The target is a response regulatory domain-containing protein from an unclassified member of the Elusimicrobiota, possibly just one domain of it. The binder is a 113-residue nanobody, and numbering is sequential along each chain.

Target sequence: MGPDSKQILVIDDSALNRKYLEILLTNSGFRVHLAANGEEGLRKIETLHPDLVIMDVVMPNINGWEACRRIRAAIVNDSIPIVVITSKNTPQDMLQAFEVGANEFISKPIDESEMLAAVDRLLQRGEGSSVAQKA

Starting nanobody: DVQLVESGGGLVQPGGSLRLSCAASESFFKLHQMAWYRQGPGEQRELVAVIMVSGKSAYADSVKGRFTISRDNAKNMVYLLMSNLRPEDTAVYYCNRRRDAPWGQGTQVTVSS

The predicted pose of the binder on its target:
Amino acid sequence: MGPDSKQILVIDDSALNRKYLEILLTNSGFRVHLAANGEEGLRKIETLHPDLVIMDVVMPNINGWEACRRIRAAIVNDSIPIVVITSKNTPQDMLQAFEVGANEFISKPIDESEMLAAVDRLLQRGEGSSVAQKA
Amino acid sequence: DVQLVESGGGLVQPGGSLRLSCAASESFFKLHQMAWYRQGPGEQRELVAVIMVSGKSAYADSVKGRFTISRDNAKNMVYLLMSNLRPEDTAVYYCNRRRDAPWGQGTQVTVSS
């Protein structure tokens, strides 16, 4: 993949989950960066300016909800798509995802096709996909 | 300049239905989660329904089962189909992408016998 590959930051405190997502997304043609916690993730957003963030909710210290809130507090980061991953699939979690400014919400266990579809949708630049989609 | 316009409100009898529309500029709407809020007389604005870019949705308990939120990403539109309306649903309805984004004028829904 060339230097124009979209950059995705994965923030998850589980080494297994980070590795799983790294493999999945790299095989789909993305340049993947990893963070093991919310503090590292927030720092990497500042230096990498990723095209999309995938973030697990359950993390020690700075959890995914608080991390999302902090990302959105900086106007420069308001346009970065954020996918939150949660162990719960409840209406309350979806309302929380909306309140903190997440663009998408995916529950565990992660469905590979659901994750890739969400990433592809959120990374669309608008031109190539907008009017071609018909029933 | 207006970034979004709500419409479709009106006077309706209890048990009736209405479909609200929200037309947004591409820059306001594109790739954002969207929501409907409402504000009754003398009340604070409250969240009614949310919809993610994928179409996944969630509802406040007071409207669950009666209201349906949907979106048309190609047209930059969000809709709220309201069924089995009750007098307590009387409010100005607003769409937005988050509480801290600019608000439109809203559209009045009045449910009266």
């Amino acid at each position: 993949m060339g230097p124009d590959s979209k950059q995705i930051l994965v923030i998850d405190d589980s080494a297994l989950n980070r590795k799983y997502l790294e493999i999945l997304l790299t095989n789909s043609g993305f340049r993947v960066h990893l963070a093991a916690n919310g503090e590292e993730g927030l720092r990497k957003i500042e230096t990498l300016h990723p095209d999309l963030v995938i973030m697990d909710v359950v993390m020690p210290n700075i959890n995914g909800w608080e991390a999302c809130r902090r990302i959105r507090a900086a106007i420069v980061n308001d346009s970065i798509p954020i996918v939150v991953i949660t162990s719960k699939n409840t209406p309350q979690d979806m309302l929380q995802a909306f309140e903190v400014g997440a663009n998408e919400f995916i529950s565990k266990p992660i469905d590979e096709s659901e994750m890739l579809a969400a990433v592809d949708r959120l990374l669309q630049r608008g031109e190539g996909s907008s009017v071609a989609q018909k029933a | 300049d207006v970034q979004l316009v709500e419409s479709g409100g009106g006077l309706v009898q209890p048990g009736g239905s209405l479909r609200l529309s929200c037309a947004a500029s591409e820059s306001f709407f594109k790739l954002h989660q969207m929501a409907w809020y409402r504000q009754g007389p003398g009340e604070q604005r409250e969240l009614v329904a949310v919809i993610m870019v994928s179409g996944k949705s969630a509802y406040a308990d007071s409207v669950k089962g009666r209201f349906t939120i949907s979106r048309d990403n190609a047209k930059n539109m969000v809709y709220l189909l309201m069924s089995n309306l009750r007098p307590e649903d009387t409010a100005v309805y607003y769409c937005n992408r988050r509480r801290d984004a600019p608000w439109g004028q809203g559209t009045q829904v009045t449910v009266s016998s």

The site includes a helix bearing the target's hydrophobic P91, M94, L95 and F98, the neighboring N103, E104 and F105, and charged residues such as D78, E114 and R121. All structures and substitution effects here come from computer prediction, not measurement. The starting nanobody is the initial running best, and each design modifies the running best.

Problem: The binder's K30 has no steady contact, A35 lies against the target's F98, and A58 rests on P91, M94 and L95. What does K30P/A35K/A58T do?

Solution: This design is predicted to bind much more weakly and is dropped. It cannot be placed reliably on the target, so its contacts are unknown. Lysine may suit the hydrophobic F98 poorly, but no substitution can be singled out.

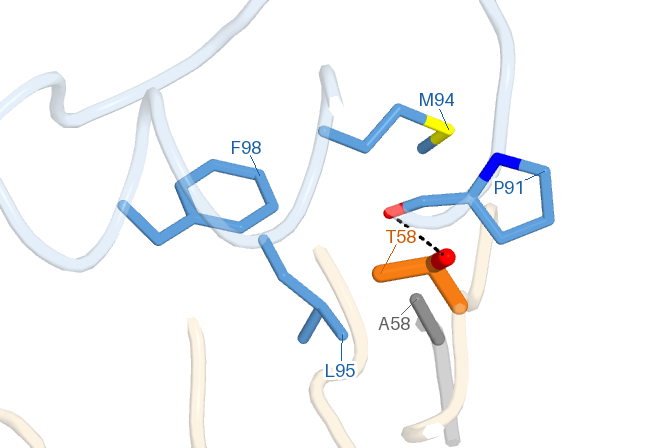
A58T near the target's P91, M94, L95 and F98, with the old side chain in gray, the new one in orange and target residues in blue. Throughout, dashed lines are the polar contacts of just the one model drawn; some don't hold up in repeat predictions, and the text doesn't count them.

Problem: In CDR2, the binder's S54 hydrogen-bonds to the target's E104 through both backbone and side chain. How does S54R fare?

Solution: It is predicted to impair binding and is not kept. Arginine forms salt bridges with the target's E104 and E114 but also lies against the like-charged R121. Repulsion and the loss of serine's hydrogen bonds probably outweigh the gains.

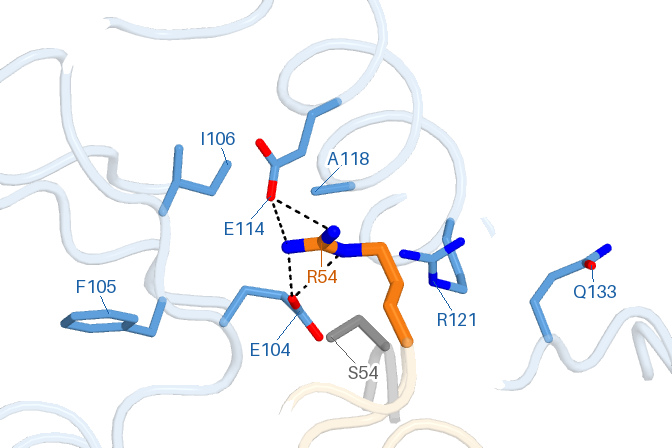
S54R with the target's E104, E114 and R121.

Problem: The binder's Y59 grazes the target's L95, while R98 in CDR3 forms a salt bridge with D78 close to the positive R72. What follows from Y59L/R98A?

Solution: The pair is computed to be unfavorable and is discarded. L59 stays peripheral, and A98 touches the target's F98. Losing the salt bridge may cost more than escaping R72 saves, though the two substitutions are not separated.

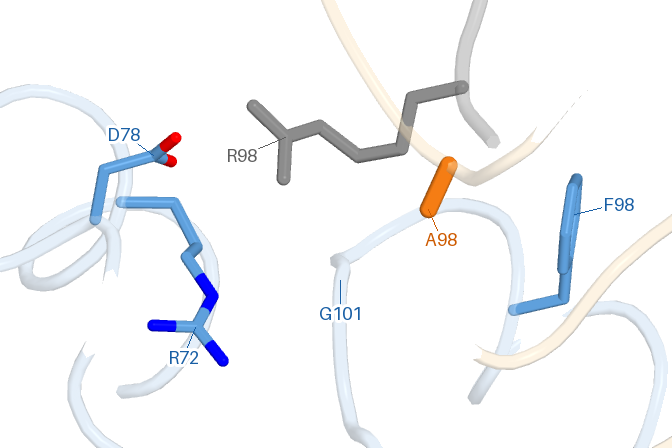
R98A with the target's R72, D78 and F98.

Problem: The binder's M52 nestles among the target's M94, A97, F98 and E104. What is the effect of M52H?

Solution: Predicted binding is much weaker, so methionine stays. Histidine hydrogen-bonds to E104 but gives up the hydrophobic contacts, and the binder's S54 and K56 lose their hydrogen bonds to E104 and F105. A shorter, polar side chain apparently cannot support this part of CDR2.

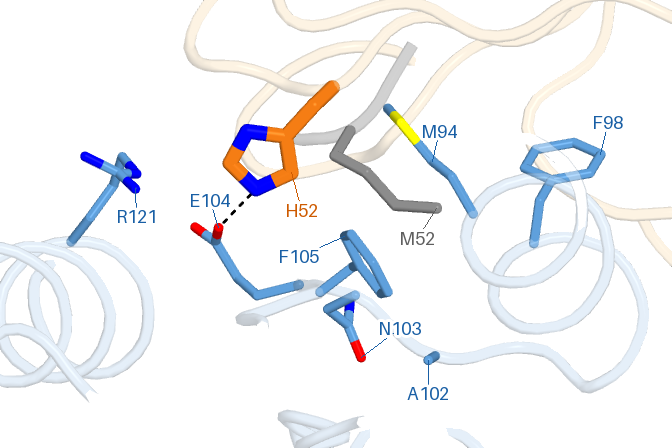
M52H with the target's M94, F98, E104 and F105.

Problem: The binder's A35 and A58 sit against the target's hydrophobic helix, and R97 brushes D78 and F98. What happens with A35M/A58W/R97K?

Solution: The combination is computed to be strongly unfavorable and is set aside. No dependable binding arrangement emerges. Larger side chains may not fit where the alanines were, but that is only an inference.

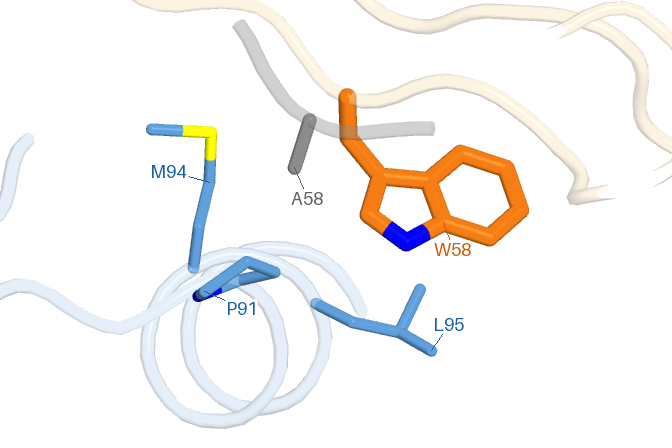
A58W with the target's P91, M94 and L95.

Problem: The binder's S54 still holds the target's E104 by hydrogen bonds. What does S54I do?

Solution: The design is predicted to bind more weakly, and serine remains. Isoleucine keeps the backbone bond and leans on E104 and R121, while the binder's V53 gains a backbone bond to E104. As with arginine, the missing hydroxyl seems to matter more than added contact.

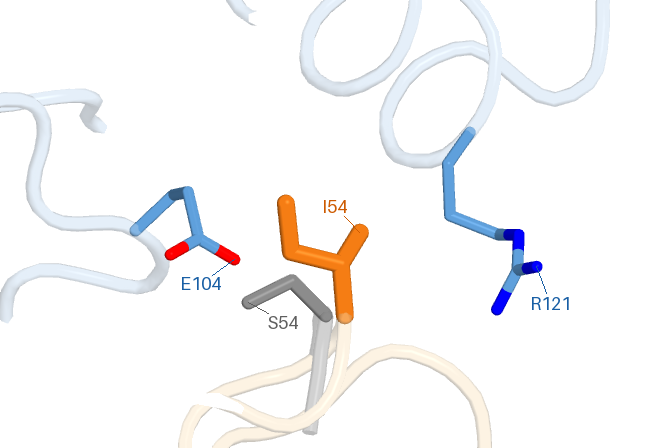
S54I with the target's E104 and R121.

Problem: In CDR1, the binder's L31 touches the target's L122 and bonds through its backbone to N103, and Q33 rests on F98. S54 in CDR2 bonds to E104. How does L31I/Q33E/S54H compare?

Solution: It is predicted to impair binding and is not retained. The nanobody shifts: E33 gains a hydrogen bond to N103, I31 only skims that residue, and H54 bonds to R121 in place of E104. The binder's M52 also loses contact with A97 and F98, which may contribute.

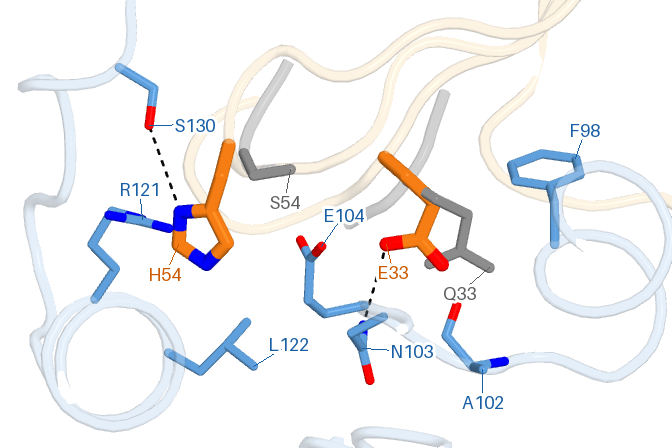
Q33E/S54H with the target's F98, N103, E104 and R121.

Problem: The binder's S57 makes only glancing contact with the target's M94. What comes of S57V?

Solution: This design is predicted to bind more tightly and becomes the running best. Valine touches M94 just as lightly, so the contacts do not explain the gain. Its preference for extended backbone shapes might steady CDR2.

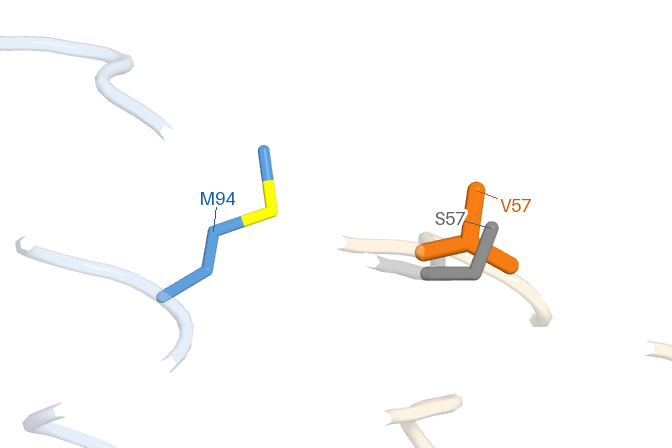
S57V with the target's M94.

Problem: The binder's M52 contacts the target's M94, A97, F98 and E104, while Y59 skims P91 and L95. What does M52I/Y59H do?

Solution: Binding is predicted to be much weaker, and the pair is dropped. The nanobody moves, I52 only grazes M94 and N103 through F105, and S54 loses its backbone bond to E104. H59 remains marginal. Branched isoleucine may lack methionine's reach, although it is not tested alone.

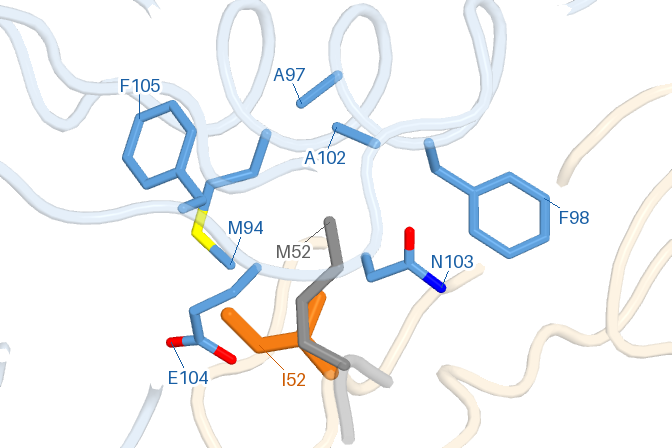
M52I with the target's M94, A97, F98 and E104.

Problem: The binder's R99 forms a salt bridge with the target's E99. What is the result of R99S?

Solution: The substitution is computed to be strongly unfavorable, so the running best stands. Serine finds no steady contact. In this setting, CDR3 probably loses an anchor with nothing to replace it.

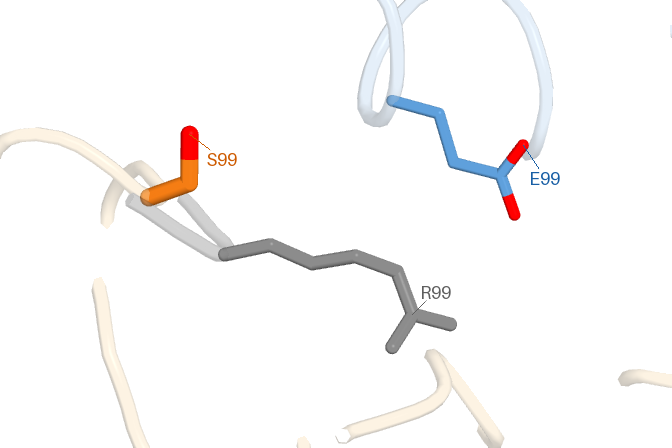
R99S with the target's E99.

Problem: The binder's Q33 rests on the target's F98 and now hydrogen-bonds to N103, while S54 bonds to E104. How does Q33F/S54K fare?

Solution: It is predicted to impair binding severely and is discarded. F33 spreads over A97, F98, N103 and E104, but K54 merely brushes R121. The nanobody shifts, M52 leaves F98, and K56 loses its bond to the F105 backbone. The new ring may compete for M52's space, and the loss of serine may add to the cost.

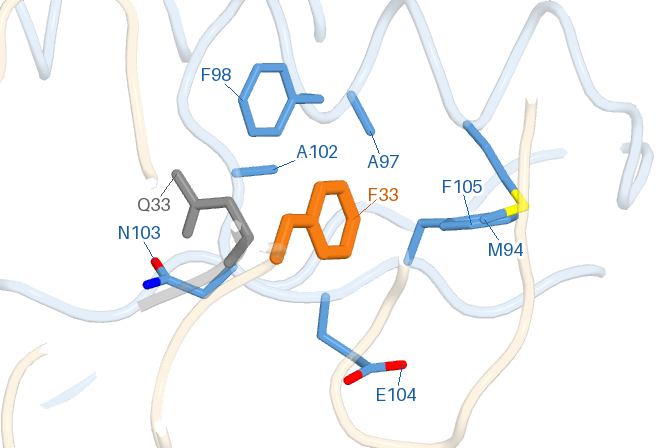
Q33F with the target's A97, F98, N103 and E104.

Problem: The binder's M52 lies among the target's M94, A97, F98 and E104, with Y59 at the fringe of P91 and L95. What happens with M52F/Y59T?

Solution: The pair is predicted to improve binding and gives a new running best, with V57 retained. F52 keeps methionine's contacts and adds N103 and F105, while T59 stays at the fringe. A broad hydrophobic ring plausibly fills the space between helix and strand better, though the credit cannot be divided.

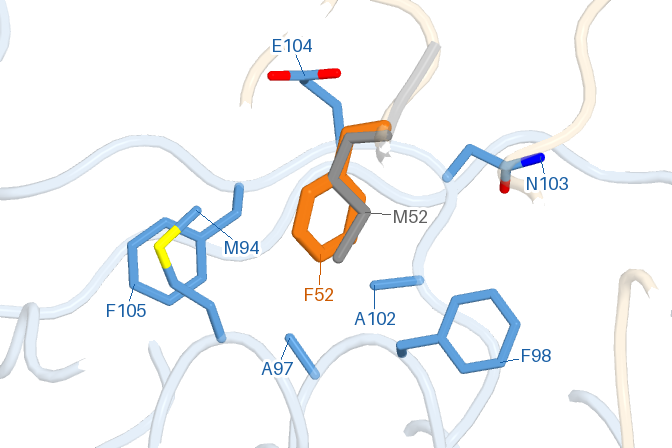
M52F with the target's M94, A97, F98, N103, E104 and F105.

Problem: The binder's F52 spans that space, R97 grazes the target's F98, and R99 pairs with E99. What does F52Y/R97H/R99S do?

Solution: Tighter binding is predicted, and all three substitutions enter the running best. Y52 hydrogen-bonds to the backbone of M94 and F98, while H97 touches F98 only lightly. S99 now bonds to the E99 backbone, and the binder's framework Y37 also bonds to E99. These bonds may make up for the lost salt bridge, which would explain why serine is tolerated here.

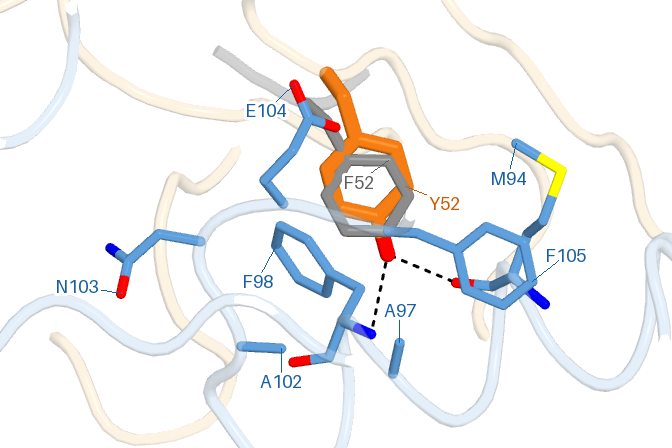
F52Y with the target's M94, F98, N103, E104 and F105.

Problem: The binder's Y52 bonds to the target's backbone at M94 and F98 and lies against N103 through F105. What is the effect of Y52F alone?

Solution: This design is predicted to bind more weakly, so tyrosine stays. Phenylalanine keeps similar packing but cannot make those bonds. The binder's S99 also loses its bond to the target's E99, and Y37 no longer presses against it. The hydroxyl evidently contributes, perhaps by setting the nanobody's position.

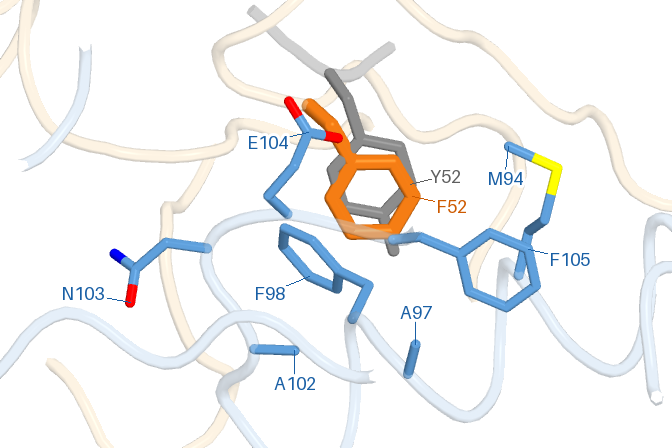
Y52F with the target's M94, F98, N103, E104 and F105.

Problem: The binder's L31 now lies against the target's R125. How does L31G compare?

Solution: It is computed to be unfavorable and is not kept. G31 makes a backbone hydrogen bond to R125 and Q33 gains one to the A102 backbone, but Y37 and S99 lose their bonds to E99. Removing leucine may loosen CDR1 and alter how the nanobody sits.

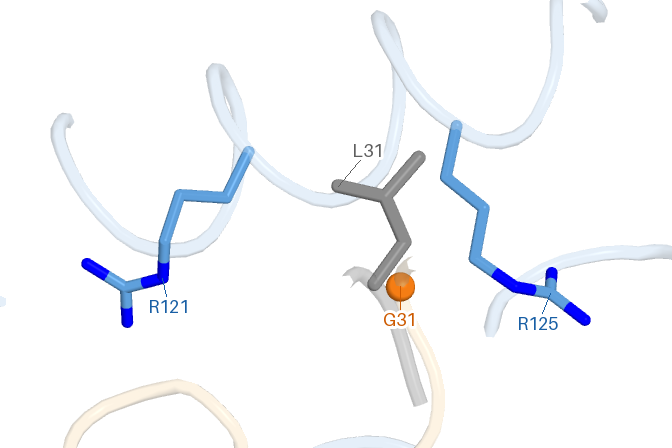
L31G with the target's R121 and R125.

Problem: The binder's A35 touches the target's F98, S54 bonds to E104, and A58 rests on P91, M94 and L95. What follows from A35L/S54A/A58P?

Solution: Much weaker binding is predicted, and the running best is unchanged. L35 and P58 keep the alanines' partners, but A54 lacks the side-chain bond to E104. The binder's Y37 loses contact with F98, and R98 moves away from R72. Crowding and the missing hydroxyl could both contribute.

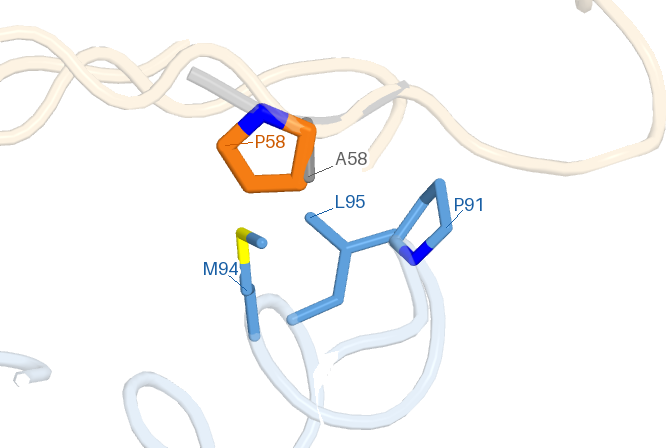
A58P with the target's P91, M94 and L95.

The best design overall carries M52Y/S57V/Y59T/R97H/R99S. It is predicted to bind much more tightly than the starting nanobody, with a confidently modelled interface.

Final sequence: DVQLVESGGGLVQPGGSLRLSCAASESFFKLHQMAWYRQGPGEQRELVAVIYVSGKVATADSVKGRFTISRDNAKNMVYLLMSNLRPEDTAVYYCNHRSDAPWGQGTQVTVSS

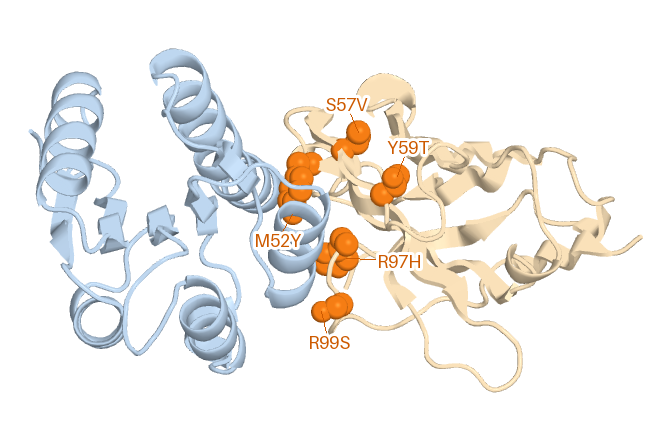
The final complex, with the target in pale blue, the binder in pale orange and side chains that differ from the start as orange spheres.

The predictions favor a binder that covers the target's hydrophobic helix and hydrogen-bonds around it. The binder's Q33, A35, Y37, L47 and V50 surround the target's F98, and A58 meets P91, M94 and L95. Position 52 does best with tyrosine, whose ring packs between helix and strand while its hydroxyl reaches the target's backbone. Position 54 favors small, polar serine for E104, with K56 alongside bonding to the F105 backbone and pairing with E114. Valine is preferred to serine at 57, and leucine to glycine at 31. The binder's R98 pairs with D78, and the target's E99 appears to need a partner, either R99 or hydrogen bonds from S99 and Y37.

The predictions argue against histidine at 52, replacing S54, and removing R99 with nothing to compensate. They also disfavor isoleucine at 52 and larger residues at 35 and 58, although those appear only alongside other substitutions.